Side-chain edits in a minibinder against universal stress protein UspA

The target is universal stress protein UspA from Natrialbaceae: MTDRVLVPYDGSEPATAALEYALDAHPDADITALYVIPIPELDLQRIDGPDLTPPVSEQAREYAAGVLEEATERATAADRTIDTATATGRPERRIVERAGEGYEYIVIGAHGRPLASRVLLGSVAERVVRQAPIPVTVVR

The starting minibinder is: PDHYIRDGALPIPLPRPGKPPITPVFPPGGDPERMLRFLDFNLADEPAEIAEAHRRALRRFIEAAAAQ

Predicted complex (target, then binder):
């Protein structure tokens, strides 16, 4: 059976390191790069319920497509095909939610700022590690 | 510090010479077979001697827990 691996991807250097690790170390894995389109804070306060999804601007959709095209280009450079997906909302919630849809593992980038030893993870990665129902590999 | 590690989680820090380091984190309540598969997933890129040492240590941990 092929492992299904979820890679949160926003085009940042840590996310790129995570994607490259997944591609290099796991040639037989089925990889999905997931970009979460953020919701402005004011809209989060107005939207309270699991059935409500705020509208997403055309600019936000175009940005998301560009980010995921970059992920696809990196996979193609490694002679691989990956799936891509978007979600809208709080990144950690959408990542944890998606992970429950038949994925075996999450591979996620940490913040690459080793300025202090007590700051080892960015807030999204920390929340995903705390809440995910499946194993998580943190890539630095 | 590892304040992001919840109770019962098993972090396995793996330094990787010349590559970005990784920290596999296994959530609490997992079964031994899933733990071993996750370790193999993260060690697929490591020299066989290193991977086998980690595998052996984890297997001993699982066997000790089952004997109780």
């Amino acid at each position: 059976m092929t492992d299904r691996v979820l890679v949160p991807y926003d085009g940042s250097e840590p996310a790129t390191a995570a994607l490259e690790y997944a591609l290099d170390a796991h040639p037989d894995a089925d990889i999905t790069a997931l970009y979460v389109i953020p919701i402005p804070e004011l809209d989060l306060q107005r939207i309270d319920g699991p059935d409500l999804t705020p509208p997403v601007s055309e600019q936000a959709r175009e940005y998301a497509a560009g980010v995921l095209e970059e992920a696809t280009e990196r996979a193609t450079a490694a002679d691989r095909t990956i799936d891509t997906a978007t979600a809208t909302g709080r990144p950690e919630r959408r990542i944890v939610e998606r992970a429950g849809e038949g994925y075996e593992y999450i591979v996620i980038g940490a913040h690459g700022r080793p300025l202090a030893s007590r700051v080892l993870l960015g807030s999204v990665a920390e929340r995903v590690v705390r809440q995910a129902p499946i194993p998580v590999t943190v890539v630095r | 510090p590892d304040h992001y590690i919840r109770d019962g989680a098993l972090p396995i820090p793996l330094p990787r010479p010349g590559k970005p380091p990784i920290t596999p984190v296994f959530p609490p309540g997992g079964d031994p077979e899933r733990m071993l598969r996750f370790l193999d997933f993260n060690l697929a890129d490591e020299p066989a001697e290193i991977a086998e040492a980690h595998r052996r240590a984890l297997r001993r941990f699982i066997e000790a827990a089952a004997a109780q």

Every structure and every effect on binding described here comes from computation, not from experiment.

1. The first step makes I22V/T23E in the binder's third strand together with F41T in its first helix. The starting design cannot be placed reliably on the target, so the old residues have no assignable contacts. When binding is evaluated, the combination is predicted to hurt it. The variant is no easier to place, leaving the loss without a structural explanation, and the starting design is kept.

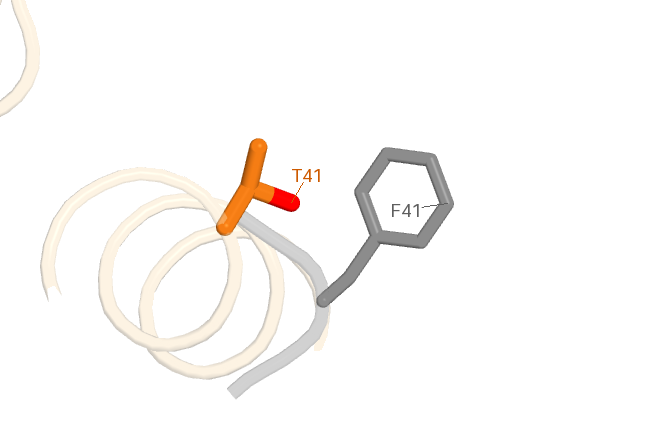
F41T, with the old binder laid onto the new pose, the old side chain gray and the new one orange; target residues, blue in other close-ups, are too distant to be drawn. These views use one predicted model apiece and draw its polar contacts as dashes; only those that persist from model to model count as bonds in the text.

2. H3E/R16Y/F41K changes two binder loop residues and puts a positive charge on the first helix, all at positions with no known partners. Relative to the starting design, these edits weaken the predicted association. The binding geometry remains uncertain, and no single edit can be blamed.

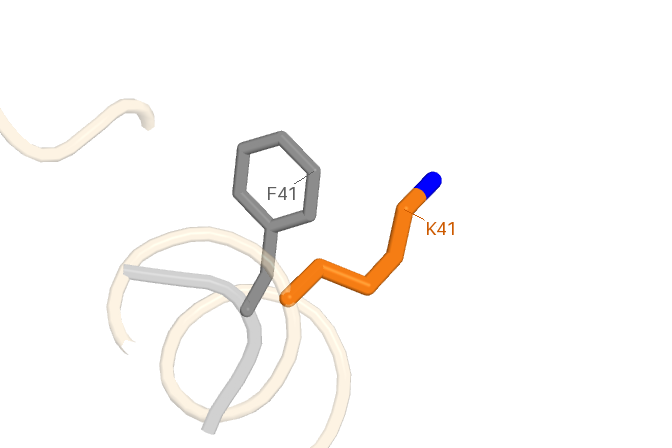
F41K, with the old binder laid onto the new pose and no target residue near enough to draw.

3. R37V exchanges a long, charged side chain in the binder's first helix, again without defined contacts, for a short, branched one. Against the starting design, the computed result is worse. No dependable arrangement emerges to explain it, although valine's low preference for helices may contribute. The starting design remains the best so far.

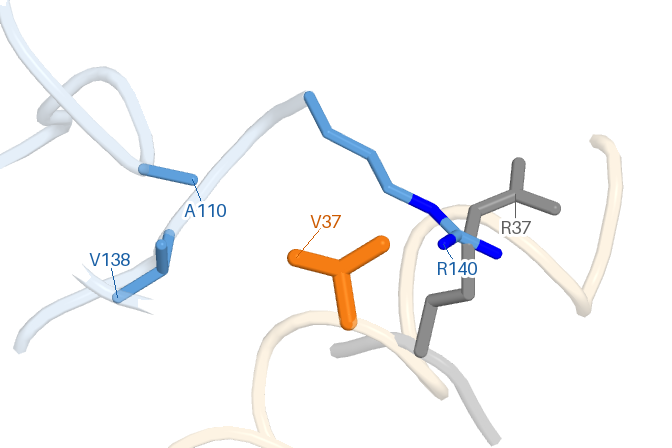
R37V with target A110, V138 and R140, the old binder laid onto the new pose.

4. P27R/G30Q/F41I alters two residues in the loop after the binder's third strand and one in its first helix, none with an established contact. On evaluation, the combination is predicted to help binding greatly, and all three edits are carried forward. The binder now has a defined site. Its R27 lies against target R130 and hydrogen-bonds to that residue's backbone, while its Q30 bonds to the backbone of target I134 and rests on I134 and P135. Binder I41 meets target A25 and H26. Long polar side chains reaching exposed backbone, together with a compact hydrophobic contact, plausibly fix the orientation, but their shares of the gain cannot be separated.

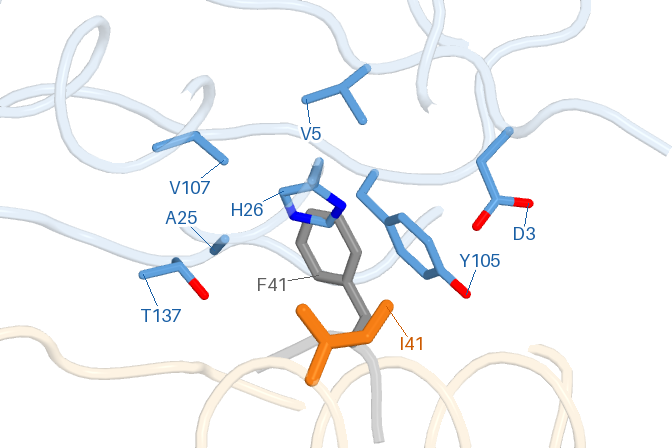
F41I among target D3, V5, A25, H26, Y105, V107 and T137.

5. R16F replaces a binder loop arginine that lies against target Y21. Relative to the best design so far, the edit greatly weakens the modelled association. The binder no longer settles into a reliable position. Arginine can offer a tyrosine ring a flat, positively charged group on a flexible stem, and phenylalanine apparently cannot stand in for it.

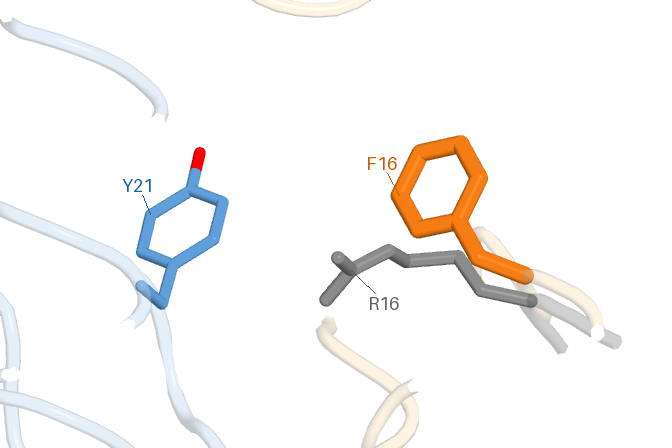
R16F beside target Y21.

6. F26A removes the ring with which the binder's third strand covers target P135. The prediction is far worse than for the best design so far. Alanine only grazes the proline, and binder F38 loses target H26. New contacts from binder Q30 to target P133 and from binder I41 to target Y105 do not make up the loss. Aromatic faces stack well on proline rings, and a methyl group is probably too small to replace that packing.

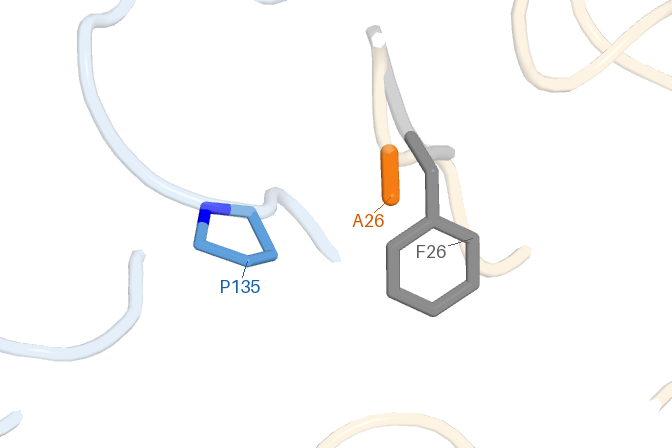
F26A beside target P135.

7. P24L edits a third-strand proline that only brushes target V136 and T137. In the evaluation, it neither helps nor hurts predicted binding, and proline is retained. Leucine makes fuller contact with target T137, while binder Q30, I41 and N42 gain packing against target P133, Y105 and Y21, respectively. However, binder F38 loses target H26, binder I41 loses target A25, and binder N42 gives up its hydrogen bond to target T137. The gains and losses may simply cancel.

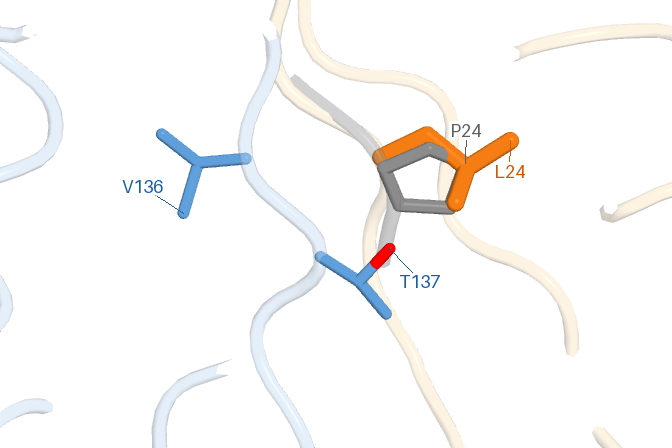
P24L with target V136 and T137.

8. F38M changes a first-helix residue whose ring touches target H26, Y105, P135, V136 and T137. Relative to the best design so far, it strengthens the predicted association and is carried forward. Methionine keeps target Y105, P135 and V136 but releases H26 and T137. The contacts alone do not explain the gain; a flexible side chain may fit this largely nonpolar patch with less strain than a rigid ring.

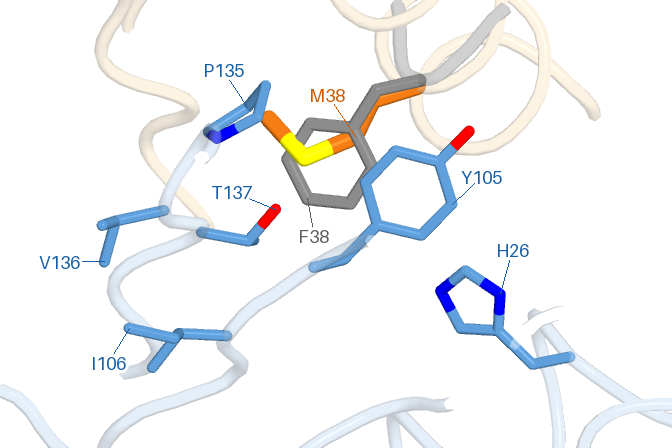
F38M among target H26, Y105, I106, P135, V136 and T137.

9. F26M makes the same chemical exchange at the binder ring that rests on target P135. Set against the best design so far, which now includes M38, it is computed to be worse. Methionine makes only glancing contact with the proline. As with alanine, the likely deficit is the missing flat face, which a long hydrophobic chain does not supply.

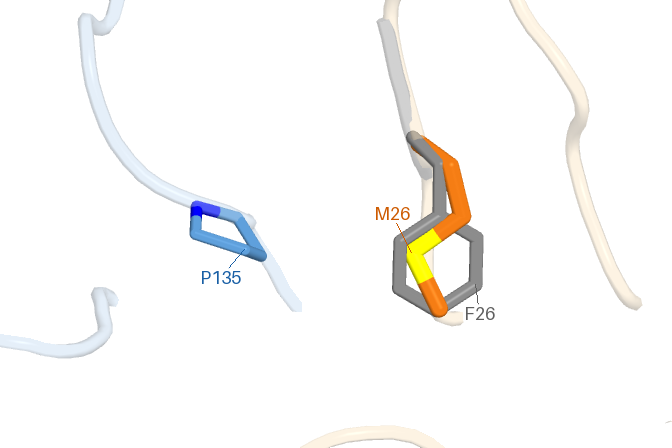
F26M beside target P135.

10. I41E puts a carboxylate where the binder's isoleucine contacts target A25 and H26. Evaluation predicts that this hurts binding. Glutamate stays against target H26 and hydrogen-bonds to it, but loses A25 and comes close to the negative charge of target D3. Elsewhere, binder H3 gains contact with target E126. Charge repulsion and lost nonpolar packing probably outweigh the new interactions.

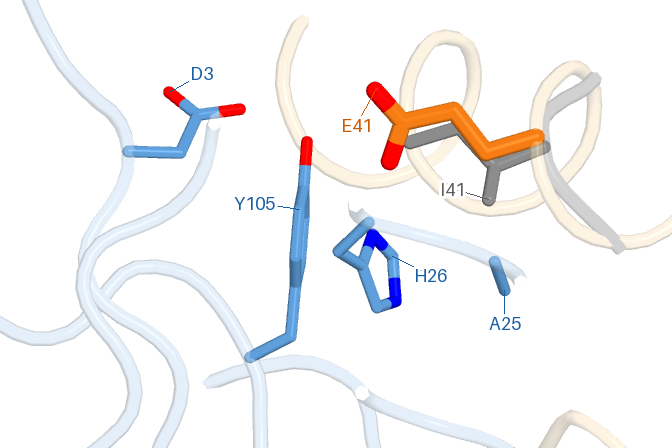
I41E with target D3, A25, H26 and Y105.

11. I22M alters a third-strand residue nestled against target Y21, T137 and V139. Relative to the best design so far, the edit sharply weakens the computed association. Methionine touches the same residues, so the list of partners does not account for the loss. A branched side chain may fill this site more snugly, with less flexibility to surrender on binding.

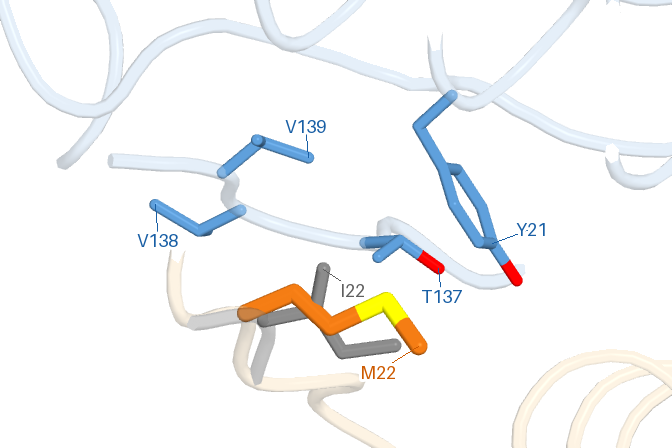
I22M with target Y21, T137, V138 and V139.

12. N42L replaces a first-helix amide, hydrogen-bonded to target Y21 and T137, with a hydrocarbon of similar size. Predicted binding is far worse than that of the best design so far. The binder adopts a different pose, with leucine against target L121 and V129. This suggests that asparagine's directional bonds help set the orientation, and that without them the binder drifts toward another nonpolar surface.

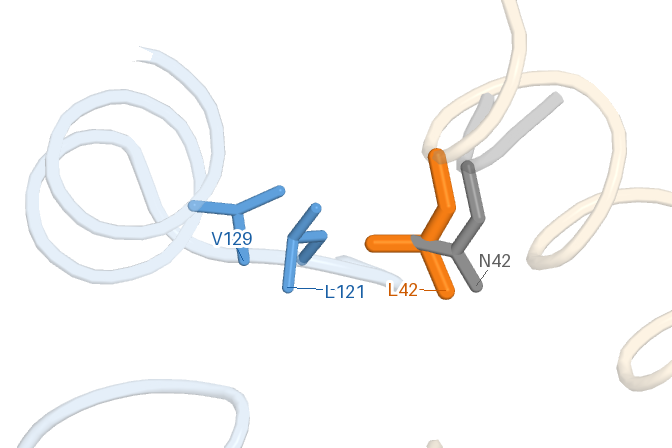
N42L with target L121 and V129, the old binder laid onto the new pose.

13. F26I substitutes a branched aliphatic side chain for the binder ring on target P135. When evaluated, it is predicted to hurt binding severely. Isoleucine keeps no consistent contact with the target. Although it generally suits strands, it falls short here as alanine and methionine do, which points to a need for the reach and flat face of the ring.

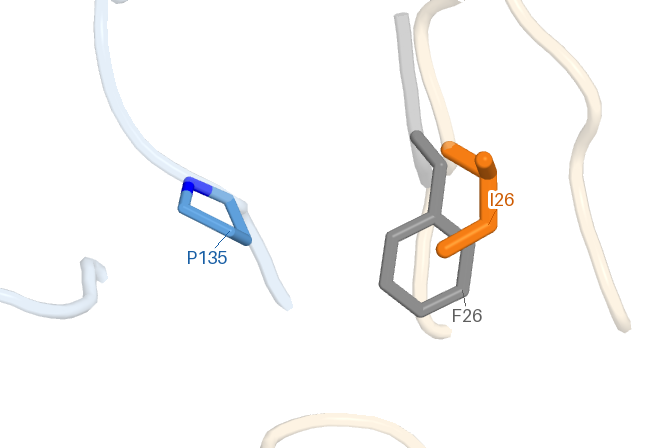
F26I beside target P135.

14. P11F edits a proline in the binder's second strand that has no persistent target contact. Relative to the best design so far, it strengthens the modelled association and is carried forward. Phenylalanine lightly touches target L121 and V129. Binder Q30 gains target P133, while binder P20 loses target A17. Such light contact is an incomplete explanation: the ring may shelter some hydrophobic surface, and removing proline may also let the strand take a more favorable shape.

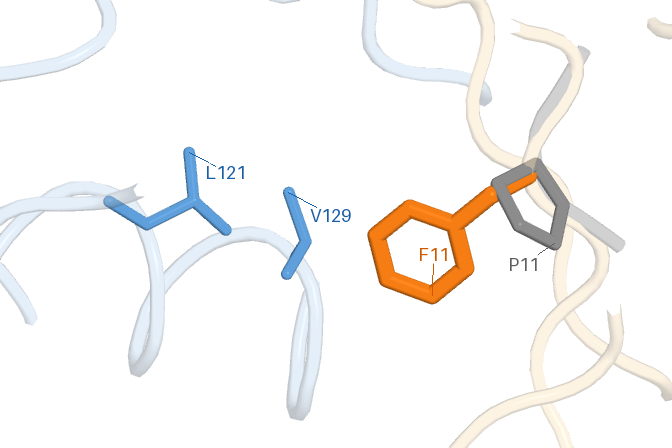
P11F with target L121 and V129.

15. R37E reverses the charge of a first-helix residue that forms a salt bridge with target D3. The computed result is about equal to the best design so far, and arginine stays. Glutamate sits near the like charge of target D3 but hydrogen-bonds to target Y105, and binder R34 takes over the bridge to D3. This neighbor, about one helical turn away, probably cushions the reversal.

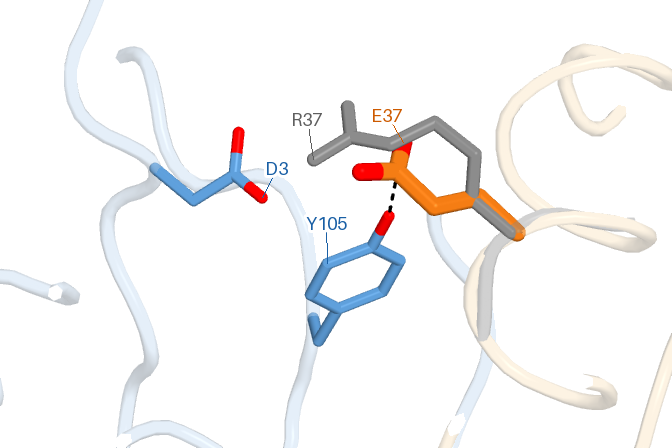
R37E with target D3 and Y105.

16. D7Q/V25L/R37V changes three contacting residues. Binder D7, in a loop, forms a salt bridge with target R130, and binder R37 forms one with target D3. Binder V25, in the third strand, leans on target V129 and pairs its backbone with target V136. Evaluated together, the edits are predicted to hurt binding greatly. No trustworthy placement remains. Removing both bridges while enlarging a residue at the strand pairing could explain this, but the step isolates none of these effects.

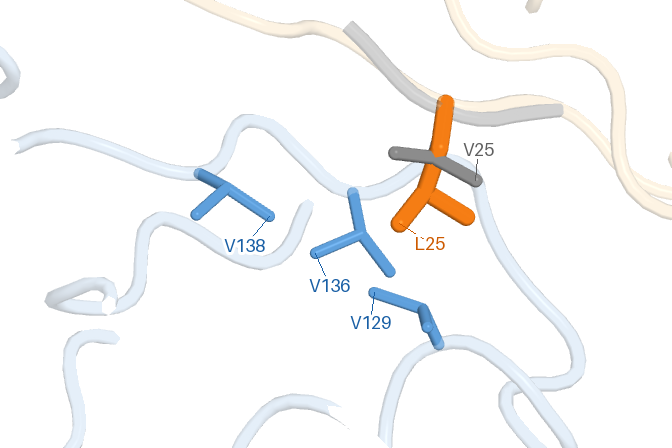
V25L with target V129, V136 and V138, the variant laid onto the earlier design's pose.

17. I22N introduces a polar amide where the binder's isoleucine meets target Y21, T137 and V139. Relative to the best design so far, it weakens the predicted association. Asparagine retains target Y21 and T137 but loses V139. It probably offers too little nonpolar surface, and partly burying an amide carries a cost in lost hydration.

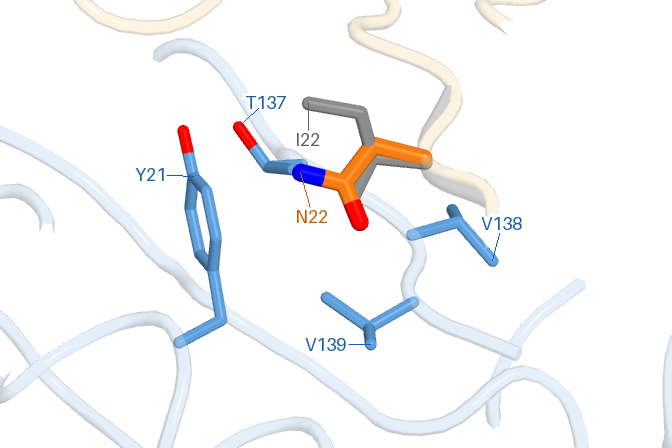
I22N with target Y21, T137, V138 and V139.

18. R34A truncates a first-helix arginine that lies along target E104, Y105 and P135 and forms a salt bridge with E104. The prediction is roughly equivalent to the best design so far, and the edit is not adopted. Alanine retains only target P135. The lost interactions seem to add little on balance, perhaps because ordering and desolvating the arginine costs about as much as they return.

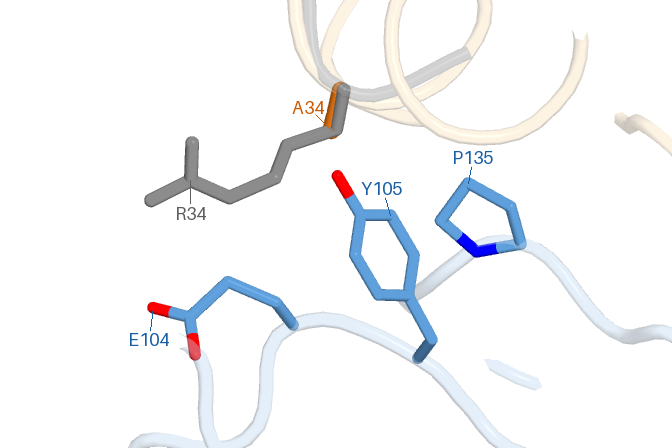
R34A with target E104, Y105 and P135.

19. I22L moves the branch point of the binder side chain that sits against target Y21, T137 and V139. On evaluation, it neither helps nor hurts predicted binding, so isoleucine is kept. Leucine preserves those partners, and binder M38 gains contact with target T137. Taken with methionine and asparagine, this suggests a preference for a branched hydrocarbon of this size. The smaller valine appears only alongside other edits and cannot be judged separately.

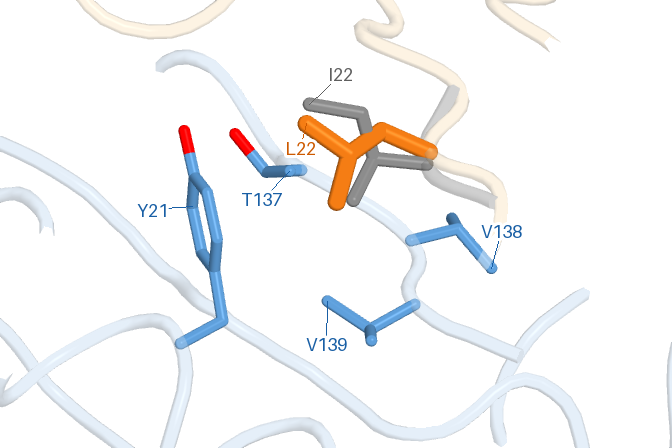
I22L with target Y21, T137, V138 and V139.

The best design overall is that of step 14, which carries P11F/P27R/G30Q/F38M/F41I. It has a confidently modelled interface and is predicted to bind far better than the start.

Its sequence is: PDHYIRDGALFIPLPRPGKPPITPVFRPGQDPERMLRMLDINLADEPAEIAEAHRRALRRFIEAAAAQ

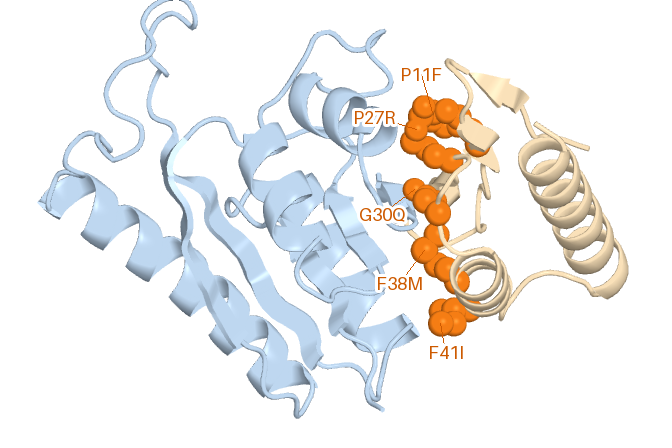
The whole final complex, with the target pale blue, the binder pale orange and the side chains that differ from the start as orange spheres.

The predictions favor a binder that pairs with the target's last strand, through backbone hydrogen bonds from binder P21, T23 and V25 to target R140, V138 and V136. Along this pairing, they favor isoleucine or leucine at binder position 22, against target Y21, T137 and V139, and phenylalanine at binder position 26, over target P135. In the loops, binder R16 suits target Y21. Binder R27 and Q30 reach the target backbone at R130, A132 and I134, although their benefit is seen only jointly with binder I41. Phenylalanine is preferred to proline at binder position 11.

On the binder's first helix, the favored side chains are a flexible methionine at 38, a nonpolar isoleucine at 41, and an asparagine at 42 that hydrogen-bonds to target Y21 and T137. The salt bridges of binder R34 and R37 appear more forgiving, since R34A and R37E are each tolerated alone. The predictions argue against losing the binder's ring at 26, placing methionine or asparagine at 22, phenylalanine at 16 or leucine at 42, and bringing a negative charge at 41 close to target D3.